# Reading a minibinder's interface with RlpA

The starting design is a 64-residue minibinder set against RlpA, a bacterial endolytic peptidoglycan transglycosylase.

Target sequence: MQYIQKGLLLSLCLLLAACSSRYDDSHGGSWRGYTETGLASYYADRYHNKKTASGELYRTHLNTAAHMTLPFGSLVRVTNIANGKSVVVKVNDRGAFKRGRIIDLSKSAFSTIGNTRSGLIKVKVEVL

Starting binder: SDRYDRRDGDPDDAVFFFYLRFNDGRILRVRVVASIFDAMDAVLRVIRDYGEGQRPQILRVERD

A model of the two together, with the target as the first chain:
């Protein structure tokens, strides 16, 4: 009985370590400082109040983004390379894009750093 | 028109929603912005990079 209980405790510790390893994203602690360069676009107005993949609603006036891999809740500085203007966004949606595009911004965020008439801008993304 | 993703780009680009089921039963909706010809390639890159250690099933695809 005593050895069975000690073996069970050791197994629980291994499970906790394994669980921590399994859901500790390989990029979890390393996303801070991650940078990436590519094209950004923005959401159409018709998506206002529609659910994102995170379960949050997209709000045209809030500074949010869709990204391929960054965890939901990640804060990202997005800098327009052409003019140097920046905005901080929260990743709240999962997006996939044709090659060269790396992020879709809320309309508010895009408008802060560029002109929506251009449709696409070249940006640097930095995880904070 | 609210099709701004296609205004200055390829006129064939659209928004697709891909529904992915992971091994633990979790379903993730991915907003894919691409032409119909590029959409699968785009979502496969998300699966490769986001779904490390998993091979999620594509349950459903919807054109928005």
């Amino acid at each position: 009985m005593q050895y069975i209980q000690k073996g069970l405790l050791l197994s629980l510790c291994l499970l906790l370590a394994a669980c921590s390893s399994r859901y500790d994203d390989s990029h979890g602690g390393s996303w801070r400082g991650y940078t990436e360069t590519g094209l950004a676009s923005y959401y159409a107005d018709r998506y206002h109040n529609k659910k994102t993949a995170s379960g949050e609603l997209y709000r045209t006036h809030l500074n949010t983004a869709a990204h391929m891999t960054l965890p939901f809740g990640s804060l990202v500085r997005v800098t327009n390379i052409a003019n140097g203007k920046s905005v901080v966004v929260k990743v709240n949606d999962r997006g996939a894009f044709k090659r060269g595009r790396i992020i879709d911004l809320s309309k508010s965020a895009f408008s802060t750093i560029g002109n929506t008439r251009s449709g696409l801008i070249k940006v640097k993304v930095e995880v904070l | 028109s609210d099709r701004y993703d296609r205004r200055d780009g390829d006129p064939d680009d659209a928004v697709f929603f891909f529904y992915l089921r992971f091994n633990d039963g979790r379903i993730l909706r991915v907003r894919v912005v691409a032409s119909i010809f590029d959409a699968m390639d785009a979502v496969l890159r998300v699966i490769r990079d986001y779904g490390e250690g998993q091979r999620p099933q594509i349950l459903r695809v919807e054109r928005d």

None of these binders has been made or assayed, so every structure and outcome is a prediction.

The binder's second strand pairs with the target through backbone hydrogen bonds, from Arg31 to target Arg94 and Ala96, and from Val33 to target Ala96 and Lys98. The binder's helix covers the same stretch with Ala42, Arg45 and Val46. Each mutant is built on and compared with the template, meaning the best design so far.

## 1. R7Y

R7Y is expected to leave binding about as it is. In a binder loop, Arg7 makes no lasting contact, whereas tyrosine rests against target Ser41 and Gly119 and forms a backbone hydrogen bond with Leu120. These extra contacts bring no clear benefit, and the template stays.

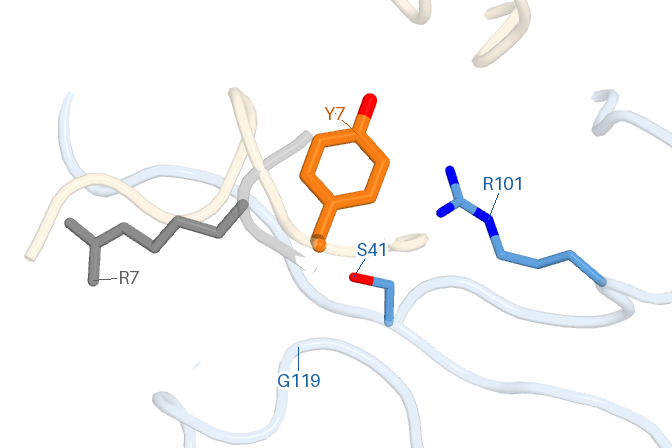
R7Y, with the old side chain in gray overlaid on the new pose, the new one in orange, and target Ser41, Arg101 and Gly119 in blue. These views use one predicted model apiece and draw its polar contacts as dashes; a bond that most other predictions lack is treated as absent in the text.

## 2. V46D

With V46D on the binder, predicted affinity falls far below the template's. Val46, on the helix, nestles against target Met68, Arg94 and Ala96; the mutant has no reliable pose. Burying a charge there probably costs too much.

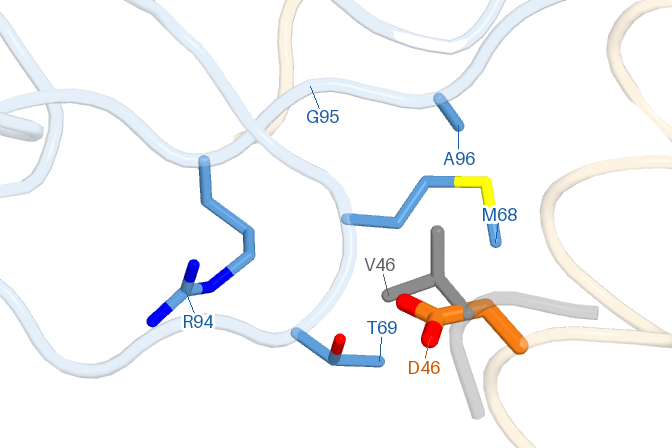
V46D overlaid on the template's pose, near target Met68, Arg94 and Ala96.

## 3. R45M

For R45M, the prediction is much weaker binding. The helix's Arg45 hydrogen-bonds to the backbone of target Phe97 and lies against Arg99 despite their like charges. Methionine's side chain cannot donate that bond, which may be why the mutant cannot be placed with confidence.

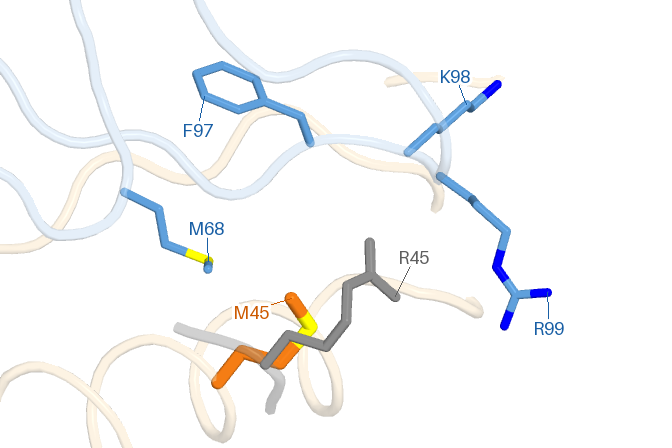
R45M beside target Phe97, Lys98 and Arg99.

## 4. V33K and D64Q

Once V33K and D64Q are introduced, modelled binding persists at about the same strength. The pose shifts: strand position 33 gives up target Phe97 and Lys98 for a salt bridge to Asp104 and a hydrogen bond to the Tyr42 backbone. At the binder's end, Gln64 still touches target Tyr47 but loses aspartate's hydrogen bond to it and salt bridge to Arg46. Gains and losses may cancel; neither mutation is kept.

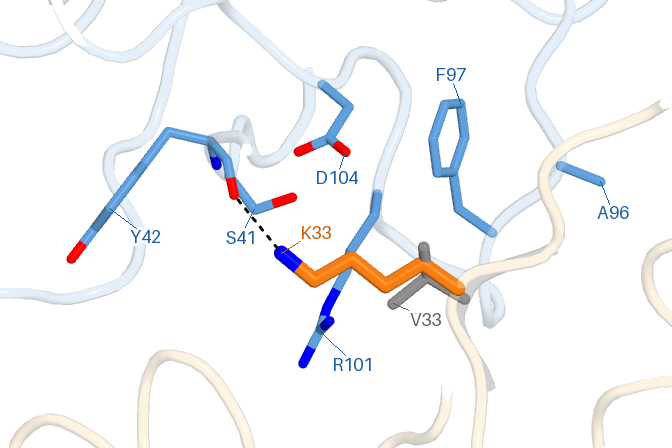
V33K among target Tyr42, Ala96, Phe97 and Asp104.

## 5. Y50R

Y50R is expected to weaken binding. The binder's loop residue Tyr50 leans on target Thr69 and Arg94, and with arginine the pose becomes uncertain. Repulsion from Arg94 is a plausible cause.

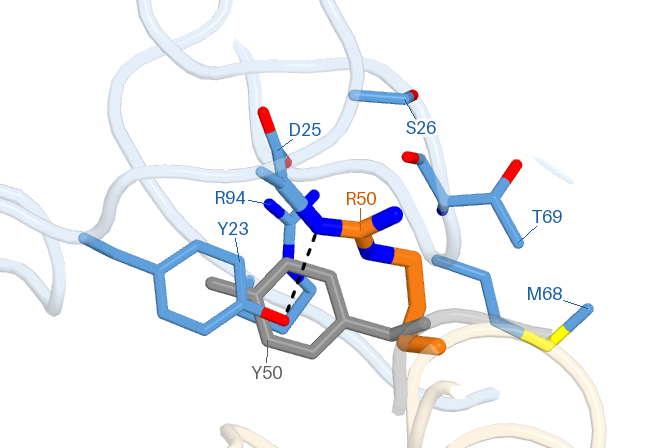
Y50R near target Tyr23, Thr69 and Arg94.

## 6. V43A

The V43A mutant shows a large drop in computed affinity. Val43, on the helix, only grazes target Ala96, so direct contact hardly explains the loss of a dependable pose. Valine may instead support the binder's own packing.

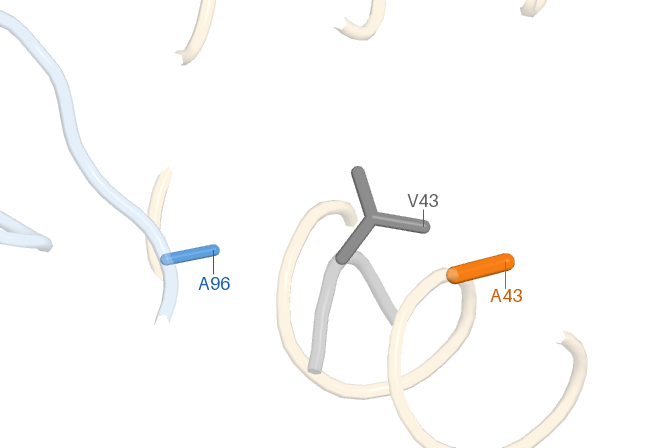
V43A overlaid on the template's pose, with target Ala96.

## 7. Y50F and E52L

Consider Y50F with E52L: the prediction is essentially no change. Binder Phe50 keeps target Arg94 and trades Thr69 for Tyr23, while loop position 52, previously without steady contact, brushes target Arg22. The tyrosine hydroxyl seems dispensable, but the pair is not adopted.

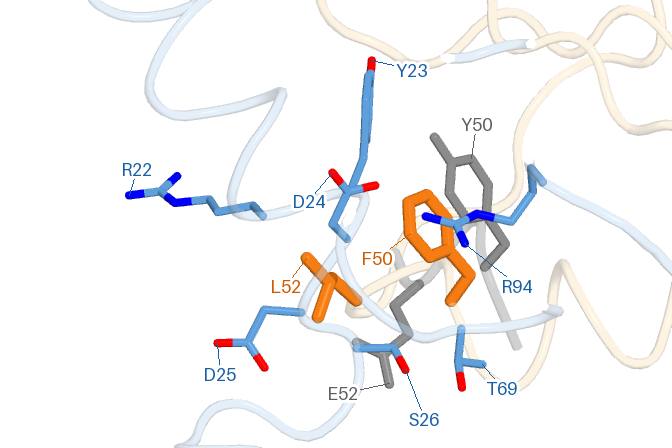
Y50F and E52L with target Arg22, Tyr23, Thr69 and Arg94.

## 8. R3K

Once R3K is introduced, the predicted interaction is practically unaltered. Neither side chain at this binder loop position holds on to the target, and the template keeps arginine.

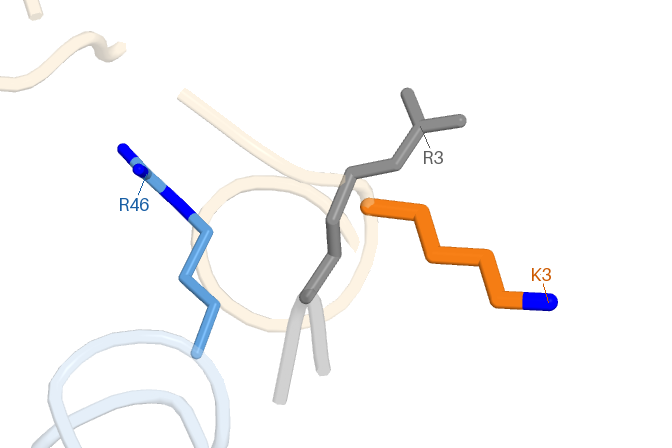
R3K shown with target Arg46.

## 9. R45A

R45A is expected to weaken binding severely. Alanine removes both the hydrogen bond donor for target Phe97 and the long chain against Arg99, leaving no trustworthy pose. Since methionine also fails, length alone appears insufficient.

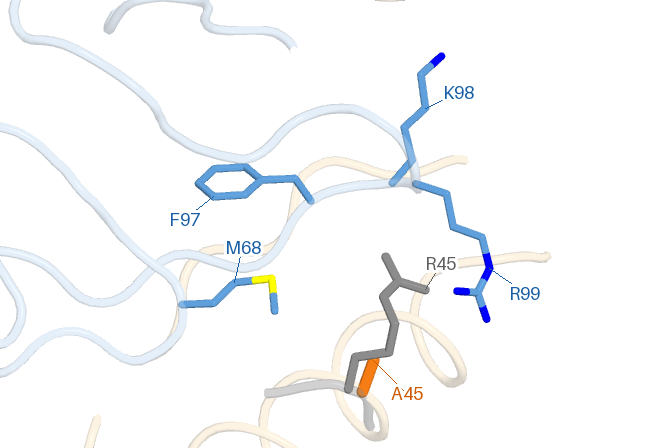
R45A overlaid on the template's pose, near target Phe97 and Arg99.

## 10. D8Y and A42Y

With D8Y and A42Y, predicted affinity decreases sharply. The binder's loop residue Asp8 only skims target Arg117 through Gly119, while helix residue Ala42 fits against target Ala96 and Phe97. The mutant finds no convincing pose. Crowding at position 42 seems likely, though neither mutation is tried alone.

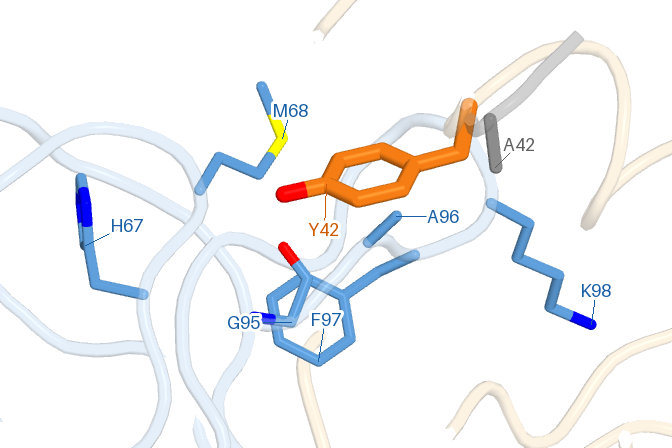
A42Y overlaid on the template's pose, among target Met68, Ala96 and Phe97.

## 11. V15I and V43F

For V15I with V43F, the predicted result is greatly reduced binding. Val15, on the binder's first strand, touches target Tyr47, and binder Val43 scarcely reaches Ala96; the mutant's placement is unresolved. Phenylalanine might disturb the helix's packing, but the two effects cannot be separated.

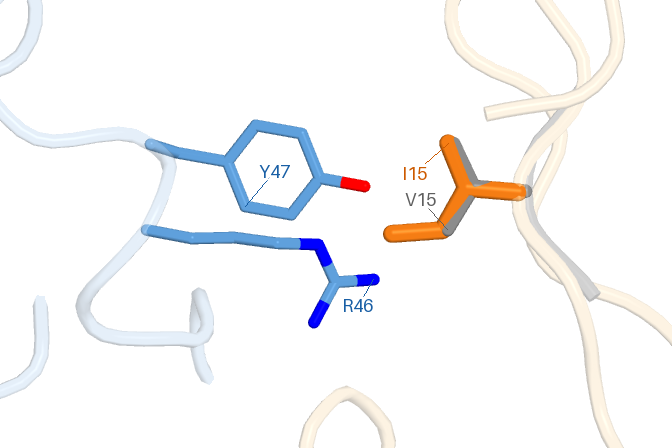
V15I beside target Arg46 and Tyr47.

## 12. D8A and V33I

Once D8A and V33I are introduced, the modelled interaction weakens. Binder Asp8 is peripheral, whereas Val33 joins the strand pairing and contacts target Phe97. Extra bulk could strain that pairing, but without a reliable pose either mutation may be responsible.

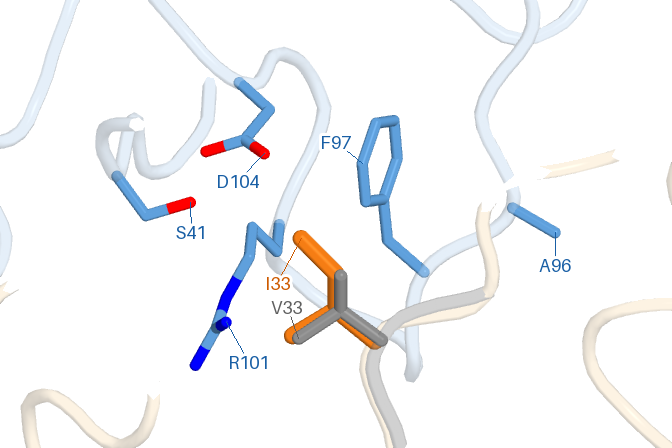
V33I near target Ala96, Phe97 and Arg101.

## 13. Y4R and D64I

Y4R with D64I is expected to reduce binding. The binder's loop residue Tyr4 lightly touches target Tyr42, and isoleucine cannot reproduce Asp64's polar bonds to target Arg46 and Tyr47. The new pose is uncertain, as is the cause: mutant 4 loses those same bonds with no net penalty.

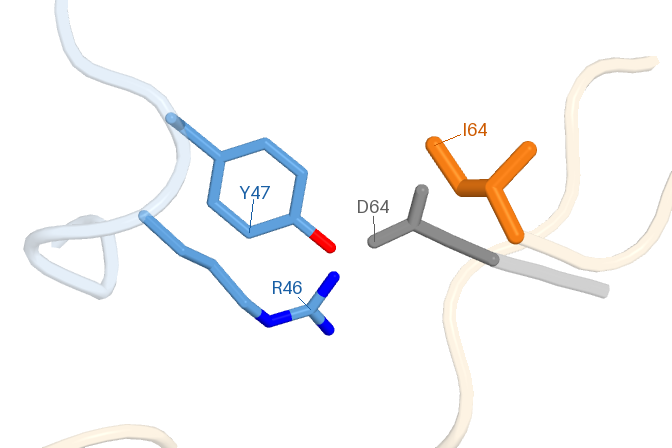
D64I beside target Arg46 and Tyr47.

## 14. R7Y and V46F

With R7Y and V46F, predicted affinity rises above the template's. Binder Phe46 keeps valine's partners, target Met68, Arg94 and Ala96, and offers them a broader hydrophobic surface. Unlike arginine, binder Tyr7 engages target Ser41 and Gly119. Elsewhere, binder Asp5 gains a salt bridge to target Lys107, while Val33 loses its hold on target Ala96 and Phe97.

Because R7Y alone is neutral, the gain probably comes from V46F, possibly with the tyrosine's help. Both enter the template.

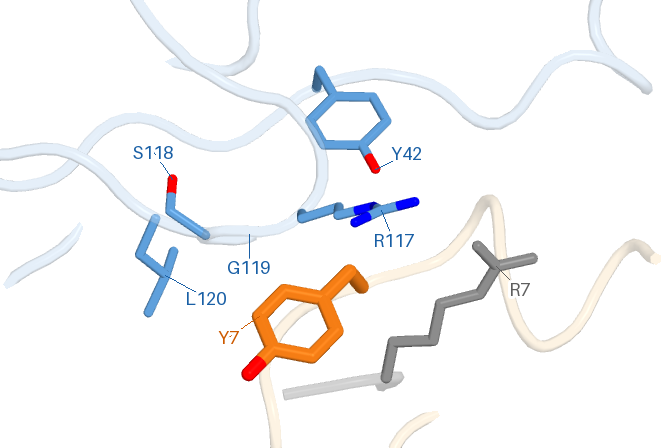
R7Y near target Tyr42, Gly119 and Leu120.

## 15. V32W and E52D

Take V32W with E52D: the prediction is a steep loss of binding. In the template, strand residue Val32 sits against target Ala96, and loop residue Glu52 now rests on target Arg22. The mutant has no credible pose. Tryptophan may wedge the paired strands apart, although the shorter acid could contribute.

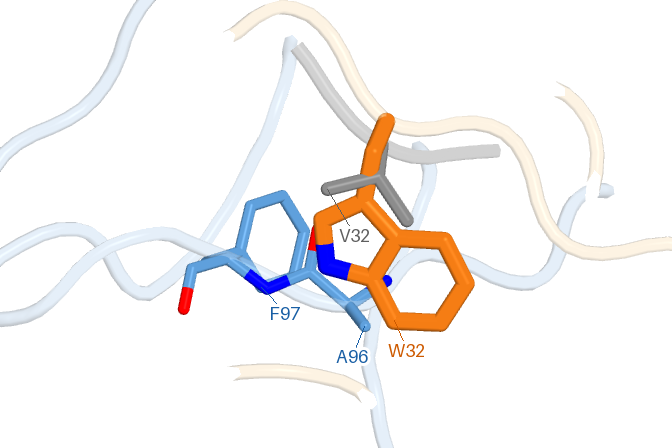
V32W overlaid on the template's pose, with target Ala96 and Phe97.

## 16. D49R and G51P

Once D49R and G51P are introduced, the computed interaction strengthens. Helix residue Asp49 has no stable contact in this template, whereas the longer arginine reaches target Met68 and Thr69, and binder Tyr50 lets go of Thr69. Neither glycine nor proline at binder position 51 engages the target, but proline may stiffen the loop. Both are carried forward, their separate contributions unknown.

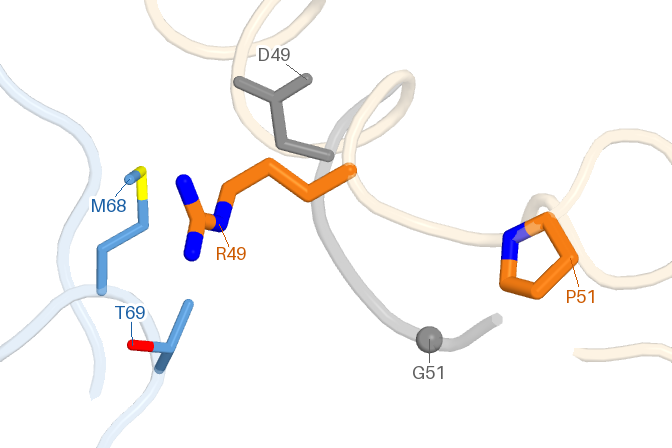
D49R and G51P with target Met68 and Thr69.

## 17. V43I

V43I is expected to improve binding. Like valine, isoleucine only grazes target Ala96, but binder Phe17 now meets target Tyr47, and binder Val30 regains target Arg94. One added carbon may settle the binder's core, where alanine would be too small and phenylalanine perhaps too large. The mutation is kept.

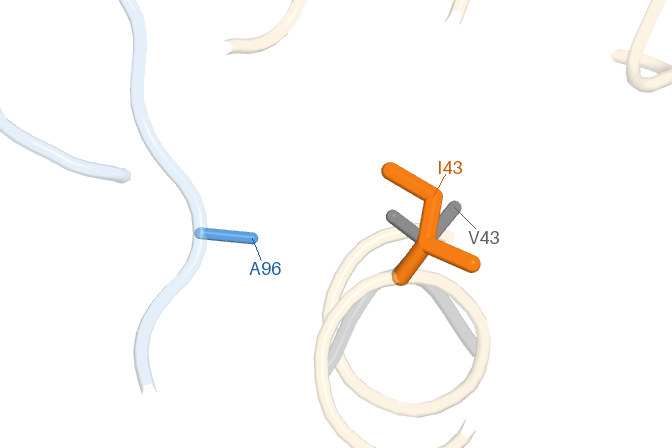
V43I beside target Ala96.

## What the target favors

The best design carries R7Y, V43I, V46F, D49R and G51P. It has a confidently modelled interface and is predicted to bind far better than the start.

Final binder: SDRYDRYDGDPDDAVFFFYLRFNDGRILRVRVVASIFDAMDAILRFIRRYPEGQRPQILRVERD

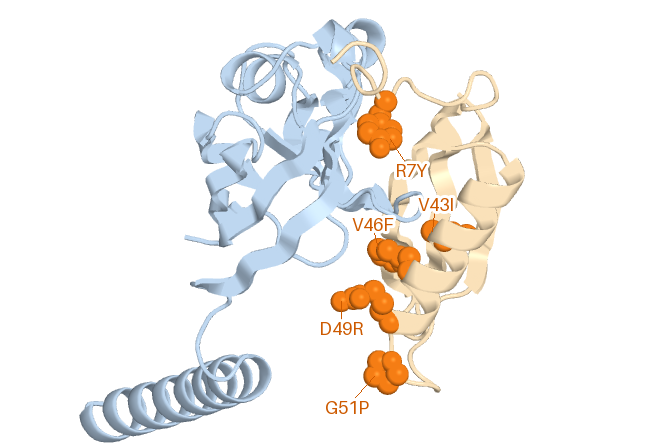
The final complex, with the target in pale blue, the binder in pale orange and the side chains that differ from the start as orange spheres.

The predictions favor a binder whose strand pairs with target Arg94 through Ala96, with compact valines at positions 30 and 32, and with Arg29 and Arg31 forming salt bridges to target Asp93 and Asp104. Around this center, binder Asp13 meets target Lys98 and Arg101, while binder Val15, Phe17 and Asp64 gather at target Tyr47.

On the binder's helix, they favor a small residue at 42, isoleucine at 43, arginine at 45 for the target's Phe97 backbone, and phenylalanine at 46 against target Met68, Arg94 and Ala96. Arginine at 49 is favored together with proline at 51, and an aromatic ring suits 50.

The clearest changes to avoid are aspartate at 46, loss of Arg45, shrinking position 43 and arginine at 50. Bulky rings at 32, 42 and 43 also look unfavorable, though that evidence comes only from paired mutations.